# Editing a nanobody against archaeal prefoldin beta

The target is the beta subunit of prefoldin, an archaeal molecular chaperone. The site is mostly helical, with acidic, hydrophobic and basic side chains close together.

Target sequence: MEKISKELQEKIQHLQILEQNLQNLLMQKQAFQFELNETENALAEVKKTKEDIFKLVGSIMLKASKEEIEQELSQKKDILSLRTKSIEKQESQIREATEKLREEVLKKIK

Starting nanobody: QVQLVESGGGLVQAGGSLRLSCAASGSISSFSSMGWYRQAPGKQRELVAAISFGGRTYYADSVKGRFTLSRDNAKNTVYLQMNSLKPEDTAVYYCNVIDFFSYWGQGTQVTVSS

This is the structural model for those sequences.
């Protein structure tokens, strides 16, 4: 009959929490990467079009300045890039913590 | 601050249909995208369907032809019509809205029995 120590059980629970945090972070990363790509595509289209650009305000379409739209999309691109980089740093930190804790758990199993 | 309210989940037999809706409240940029992610037991969350602020729609290969995403911009609401449901579609479905920030709903359970 073998008992798992409270210390070992707490480390295993901590691993589960870290894995959940990693999954949530990766989903957030996917969402930001999706939106960054769409923002870059939209910015490219706005820069090359000669047609009027419209902006939805509530339920009404209003003619918009090309320059205003380019500035909004460029700002959005920059912010999404920064958020993606922040998420990547957090991902690296969680992966390091998980690896270290996994090694500690493996030592205790024996 | 943006709050998301999901509805329309439930239990359905294989081959059946469900319609999910997600209403967003608060200030949302004109350049926001909306969509649905799902997480099945023991699996990673995956993008199911999204509609970009430019009007392009995206579907995961596993749901193409069966799921249809639509958006009501006046109500800030996105709908996911799910037809020909399979047991492997069983998951918690999460609504997502993204502009400068990413907002998530609390999830709605969809269970497809064989």
């Amino acid at each position: 009959m073998e008992k798992i120590s409270k210390e070992l059980q707490e480390k295993i629970q901590h691993l589960q929490i870290l894995e959940q945090n990693l999954q949530n972070l990766l989903m957030q990363k996917q969402a930001f990467q999706f939106e960054l790509n769409e923002t870059e595509n939209a910015l490219a289209e706005v820069k090359k079009t000669k047609e009027d650009i419209f902006k939805l305000v509530g339920s009404i379409m209003l003619k918009a300045s090309k320059e205003e739209i380019e500035q909004e999309l460029s700002q959005k691109k920059d912010i999404l890039s920064l958020r993606t980089k922040s998420i990547e740093k957090q991902e690296s930190q969680i992966r390091e913590a998980t690896e270290k804790l996994r090694e500690e758990v493996l030592k205790k199993i024996k | 601050q943006v709050q998301l309210v999901e509805s329309g989940g439930g239990l359905v037999q294989a081959g059946g249909s469900l319609r999910l809706s997600c209403a967003a409240s608060g200030s949302i940029s004109s350049f926001s995208s909306m969509g649905w992610y799902r997480q099945a037991p023991g699996k990673q969350r995956e993008l199911v369907a999204a509609i970009s602020f430019g009007g392009r729609t995206y579907y995961a290969d596993s749901v193409k032809g069966r799921f249809t995403l639509s958006r009501d911009n006046a109500k800030n609401t996105v709908y996911l019509q799910m037809n020909s449901l399979k047991p492997e579609d069983t998951a918690v479905y999460y609504c997502n809205v993204i502009d400068f920030f990413s907002y998530w709903g609390q999830g709605t359970q969809v269970t497809v029995s064989s």

Numbering is sequential along each chain, with no antibody scheme. The binder's CDR2 covers the area around target E38, CDR1 reaches target E35 and I69 to K76, CDR3 spans target F32 and R83, and the framework rests against target M27. Every structure and binding outcome here is predicted by computation; none is measured.

## 1. G54->R

Does G54->R disrupt the binder's association with the target?

No, association is predicted to improve. In CDR2, glycine has no lasting contact, whereas arginine lies against target E38 and A42 and forms salt bridges with E38 and E45. Its positive charge probably suits this acidic patch. The edit is kept.

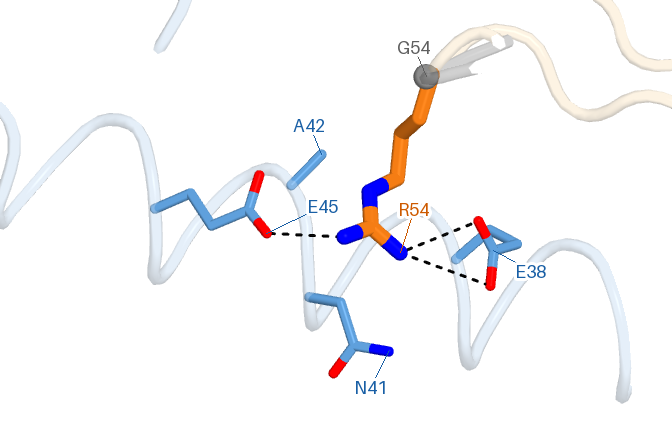
G54->R beside target E38, A42 and E45, with the old residue gray, the new orange and the target blue. Each close-up shows one of several predicted models, with close polar atoms joined by dashes; the text goes by what most predictions agree on, which may be fewer bonds.

## 2. F53->A, S102->F

Do F53->A and S102->F give better affinity than the best design so far?

No, predicted affinity is far poorer, and the binder cannot be placed reliably. Alanine removes a ring touching target E35, E38, T39, A42 and L73, while phenylalanine adds bulk beside target F32. Either could be responsible, and both are dropped.

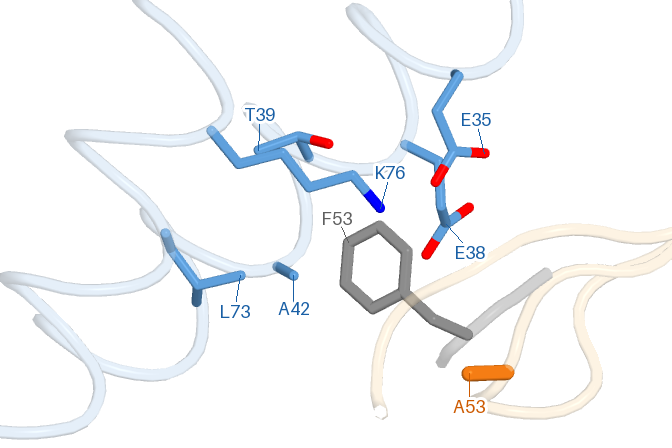
F53->A with target E35, E38, T39, A42 and L73.

## 3. R54->T, Y58->N, F100->E

How do R54->T, Y58->N and F100->E affect complex formation?

It is predicted to stay about the same. Binder position 54 loses its salt bridges and 58 its hydrogen bond to target E38, while position 100 still touches target K76, I79 and R83. Negative charge in that basic region, or binder R56 gaining a salt bridge to target E38, may compensate. None is kept.

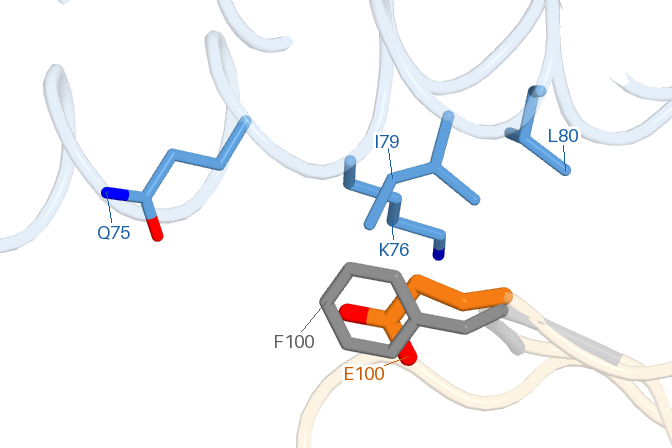
F100->E near target K76 and I79.

## 4. S33->T, F100->D, S102->Q

Does the design with S33->T, F100->D and S102->Q gain or lose affinity?

It gains predicted affinity. Threonine preserves the hydrogen bond to target E35 and, with an extra methyl group, also meets F34. Aspartate gives up packing against target K76 but retains I79 and the backbone hydrogen bond to R83. Glutamine only grazes target F32, where serine packed. The contributions cannot be separated, and all three carry forward.

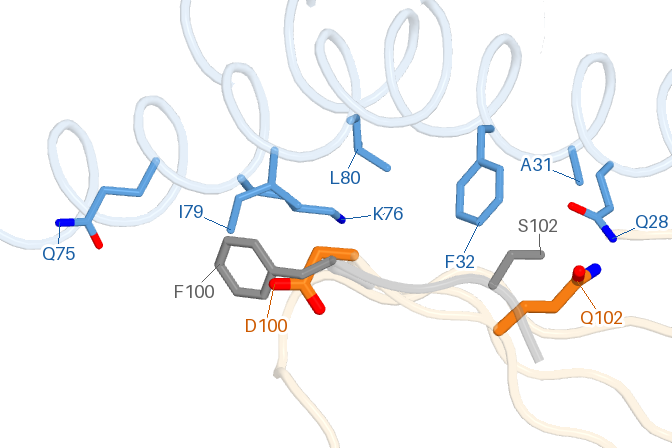
F100->D and S102->Q with target F32, K76 and I79.

## 5. F53->H, R56->N

Do F53->H and R56->N disrupt association?

Yes, modelled association weakens. Histidine hydrogen-bonds to target E35 but loses A42. Asparagine loses target F34 and trades a salt bridge with E38 for a hydrogen bond. These polar contacts apparently fail to replace the packing and charge, so neither edit stays.

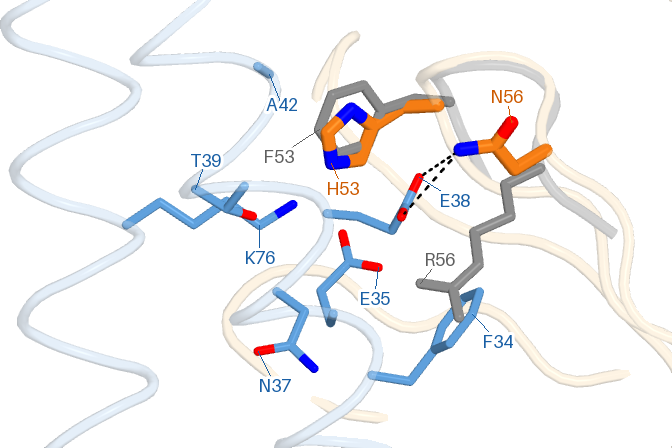
F53->H and R56->N with target F34, E35, E38 and A42.

## 6. F101->R

Does F101->R give better affinity than the best design so far?

Yes, predicted affinity is better. The CDR3 phenylalanine only brushes target F32 and R83, and arginine puts a like charge near R83. These contacts do not explain the gain. The edit is kept.

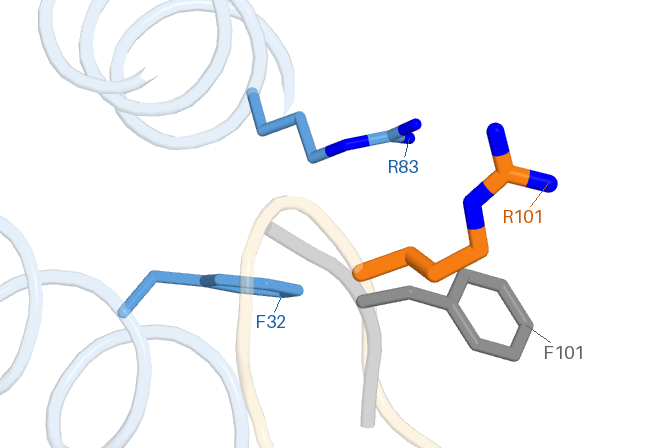
F101->R near target F32 and R83.

## 7. F31->G, D99->N

What do F31->G and D99->N do to complex formation?

It is predicted to be strongly disfavoured, with no dependable pose. Glycine removes the ring lying against target I69, E72 and L73. That seems the likelier cause, since binder D99 has only faint contacts, but neither edit is isolated. Both are discarded.

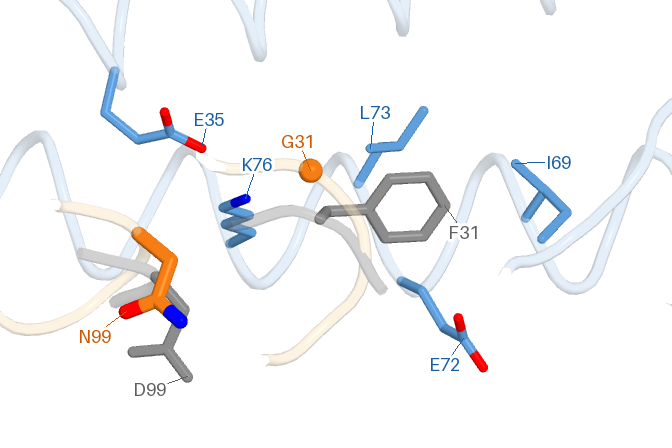
F31->G and D99->N with target I69, E72, L73 and K76.

## 8. R54->F

Does the R54->F design gain or lose affinity?

It loses a great deal of predicted affinity. Phenylalanine keeps contact with target A42 but loses N41 and the E38 salt bridge, and neighbouring binder F53 loses target E35 and E38. A bulky nonpolar ring seems ill suited to this polar spot. Arginine stays.

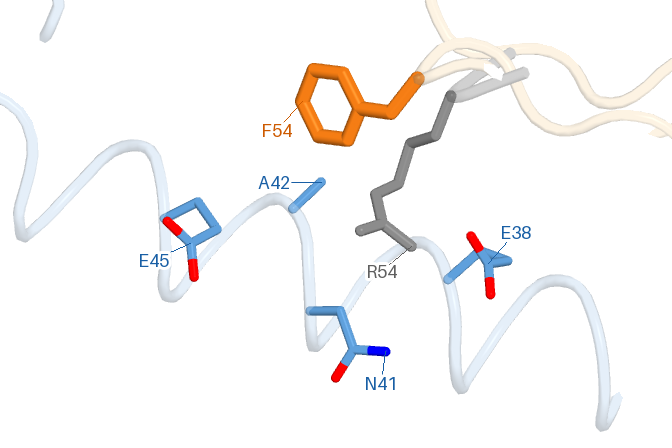
R54->F with target E38, N41 and A42.

## 9. S32->Y, F53->Y, R56->W

Do S32->Y, F53->Y and R56->W disrupt association?

Yes, severely, in the prediction. Tyrosine at 53 holds none of phenylalanine's contacts steadily, perhaps because its hydroxyl does not fit. Tryptophan retains target F34 but loses the E38 salt bridge, and binder position 32 remains marginal. The blame cannot be divided, and none is kept.

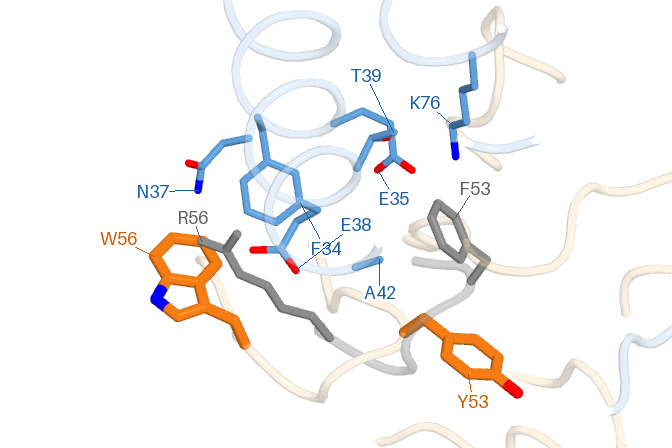
F53->Y and R56->W with target F34, E35 and E38.

## 10. R54->N

Does R54->N give better affinity than the best design so far?

No, predicted affinity is poorer. Asparagine hydrogen-bonds to target E38 but loses the salt bridge and the packing against N41 and A42. A short, neutral side chain seems only a partial substitute, so arginine remains.

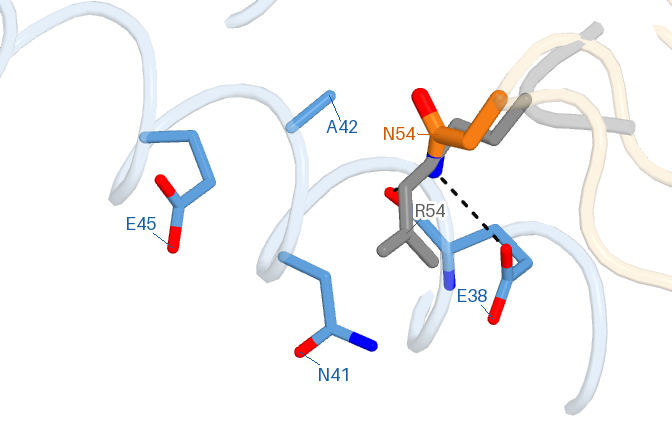
R54->N with target E38, N41 and A42.

## 11. I98->V, D99->S

How does complex formation respond to I98->V and D99->S?

It is predicted to be favoured. The smaller valine keeps target F32 and E35 while losing A31. Serine, like aspartate, only skims target E35, K76 and L80. Removing negative charge near E35 might help, but the contacts offer no clear explanation. Both carry forward.

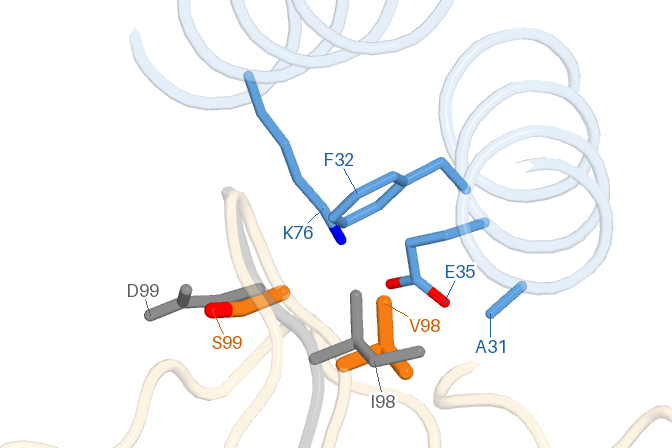
I98->V and D99->S with target A31, F32, E35 and K76.

## 12. S32->N, F53->P

Is affinity gained or lost with S32->N and F53->P?

Predicted affinity falls sharply, and no reliable placement emerges. Proline removes the ring against target E35, E38 and A42 and may distort CDR2. Binder S32 has little contact to lose, though its edit could contribute. Both are dropped.

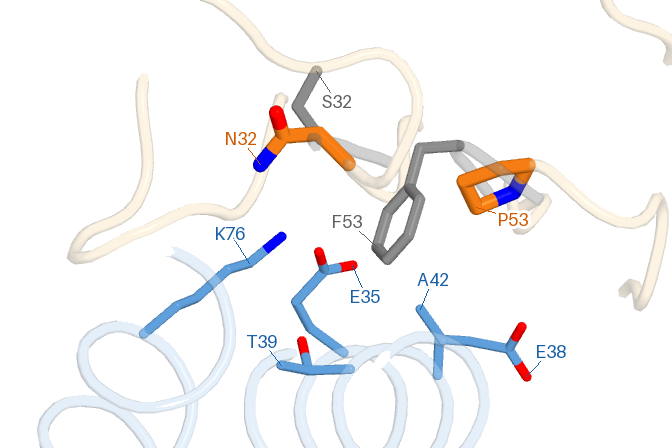
F53->P and S32->N with target E35, E38, A42 and K76.

## 13. T33->Y

Does T33->Y disrupt association?

Yes, predicted association is badly disrupted, leaving the pose uncertain. Threonine fits against target F34 and hydrogen-bonds to E35, in a space probably too tight for tyrosine. The edit is rejected.

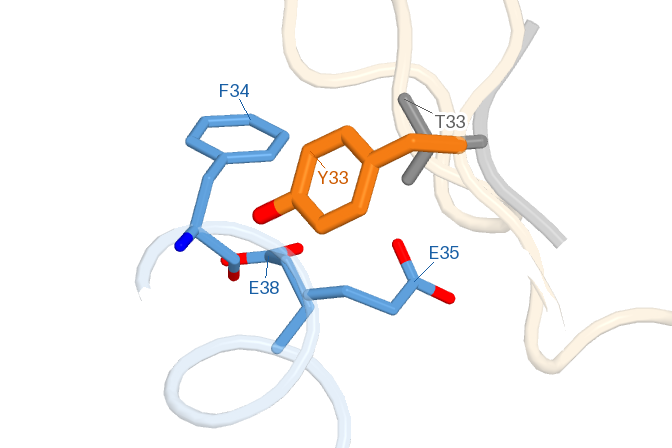
T33->Y laid onto the earlier design's pose, with target F34, E35 and E38.

## 14. T33->R

Does T33->R give better affinity than the best design so far?

No, computed affinity is far poorer. Arginine touches target A31 and F34 but loses the E35 hydrogen bond and forms no salt bridge in return. Fit appears to matter more than complementary charge here. Threonine stays.

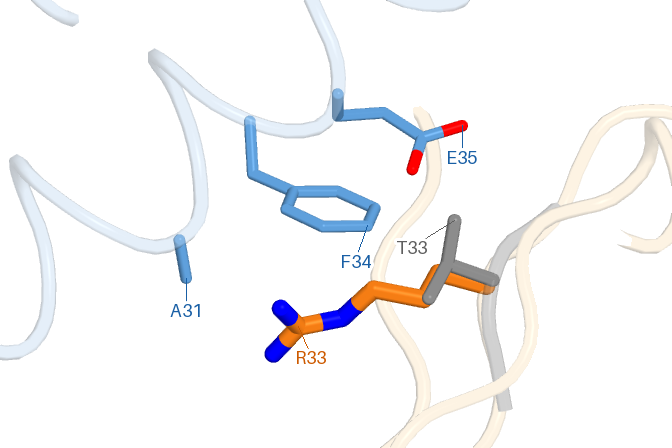
T33->R with target A31, F34 and E35.

## 15. F31->L, S32->G

What happens to complex formation with F31->L and S32->G?

It is predicted to be disfavoured. Although hydrophobic, leucine does not sustain phenylalanine's contacts with target I69, E72, L73 and K76. Glycine touches the target as lightly as serine does but may loosen CDR1. Neither is kept.

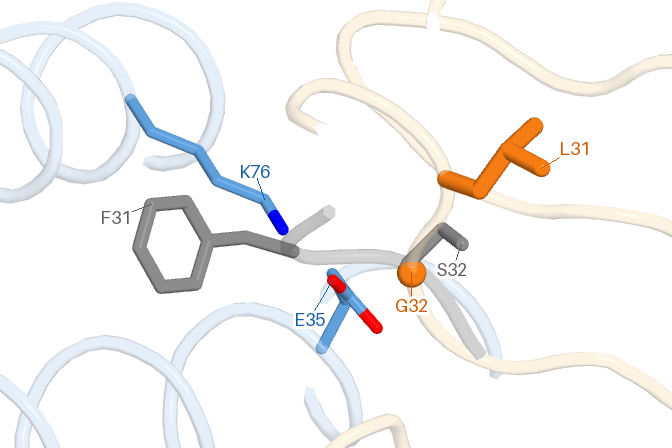
F31->L and S32->G near target E35 and K76, with the old binder laid onto the new pose.

## 16. S30->Q, D100->W

Does the design with S30->Q and D100->W gain or lose affinity?

It loses predicted affinity. Glutamine forfeits serine's hydrogen bond to the backbone of target L56 and only grazes K55. Tryptophan adds packing against target K76 but removes a negative charge from a basic region. Either loss may matter, and both edits are dropped.

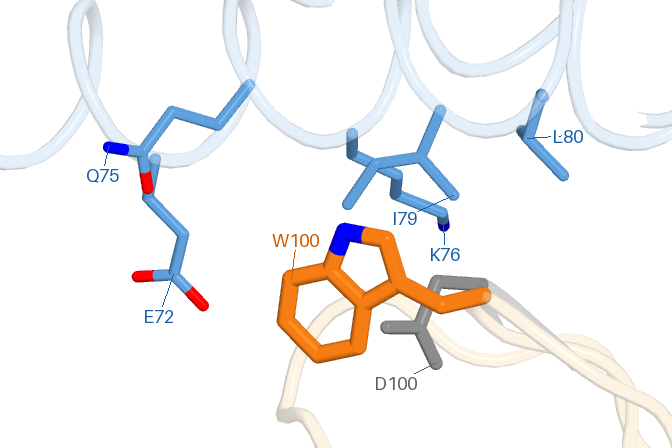
D100->W near target K76 and I79.

## 17. F53->L, R101->K

Do F53->L and R101->K disrupt association?

Yes, association is predicted to weaken. Leucine keeps target E38 but loses E35 and A42, while lysine, still positive, merely brushes target F32 and R83. Reduced CDR2 packing is a plausible cause. Neither carries forward.

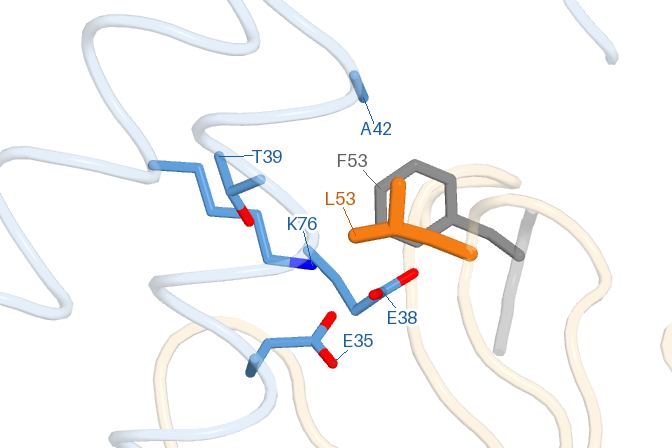
F53->L with target E35, E38 and A42.

## 18. F53->L, R56->K, S99->A

Do F53->L, R56->K and S99->A give better affinity than the best design so far?

No, modelled affinity is poorer. Leucine again retains only target E38. Lysine keeps arginine's charge but loses target F34 and the E38 salt bridge, and alanine remains peripheral. The shared F53->L is suspect in this design and the previous one, though never tested alone. None is kept.

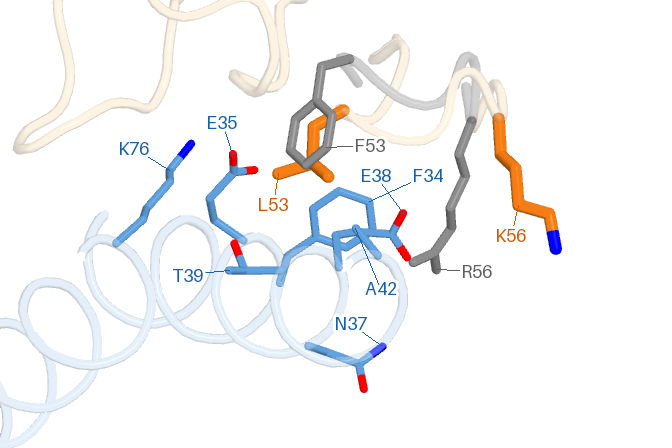
F53->L and R56->K with target F34, E35, E38 and A42.

## What this target wants

The best design overall is design 11, predicted to bind far better than the start. It carries S33->T, G54->R, I98->V, D99->S, F100->D, F101->R and S102->Q.

Final sequence: QVQLVESGGGLVQAGGSLRLSCAASGSISSFSTMGWYRQAPGKQRELVAAISFRGRTYYADSVKGRFTLSRDNAKNTVYLQMNSLKPEDTAVYYCNVVSDRQYWGQGTQVTVSS

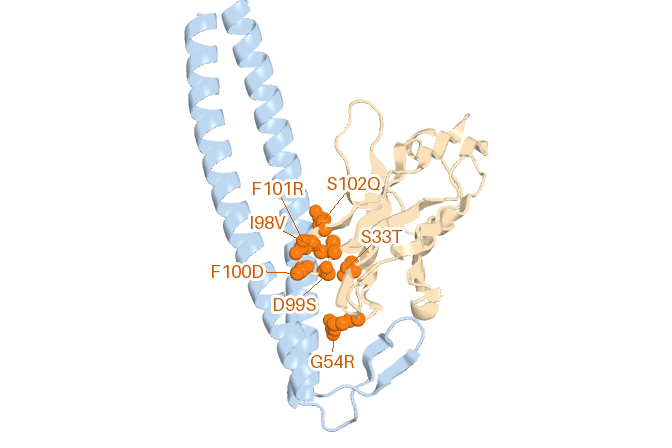
The final complex, with the target pale blue, the binder pale orange and side chains that differ from the start as orange spheres.

The predictions favour phenylalanine at binder positions 31 and 53, against target I69 to K76 and E35 to A42 respectively, although that evidence comes from combined edits. They favour arginines at binder 54 and 56 around target E38, and a small hydroxyl side chain at 33 for target E35. Binder S30 hydrogen-bonds to the target backbone, while framework Y37, R45 and W104 surround target M27.

In CDR3, the favoured combination is V98, S99, D100, R101 and Q102. Only R101 is supported by an isolated edit, and its benefit is unexplained.

The predictions argue against large side chains at binder 33 and against phenylalanine or asparagine at 54. Every design that replaces binder F31, F53 or R56 also fares worse, even when the substitute is chemically similar.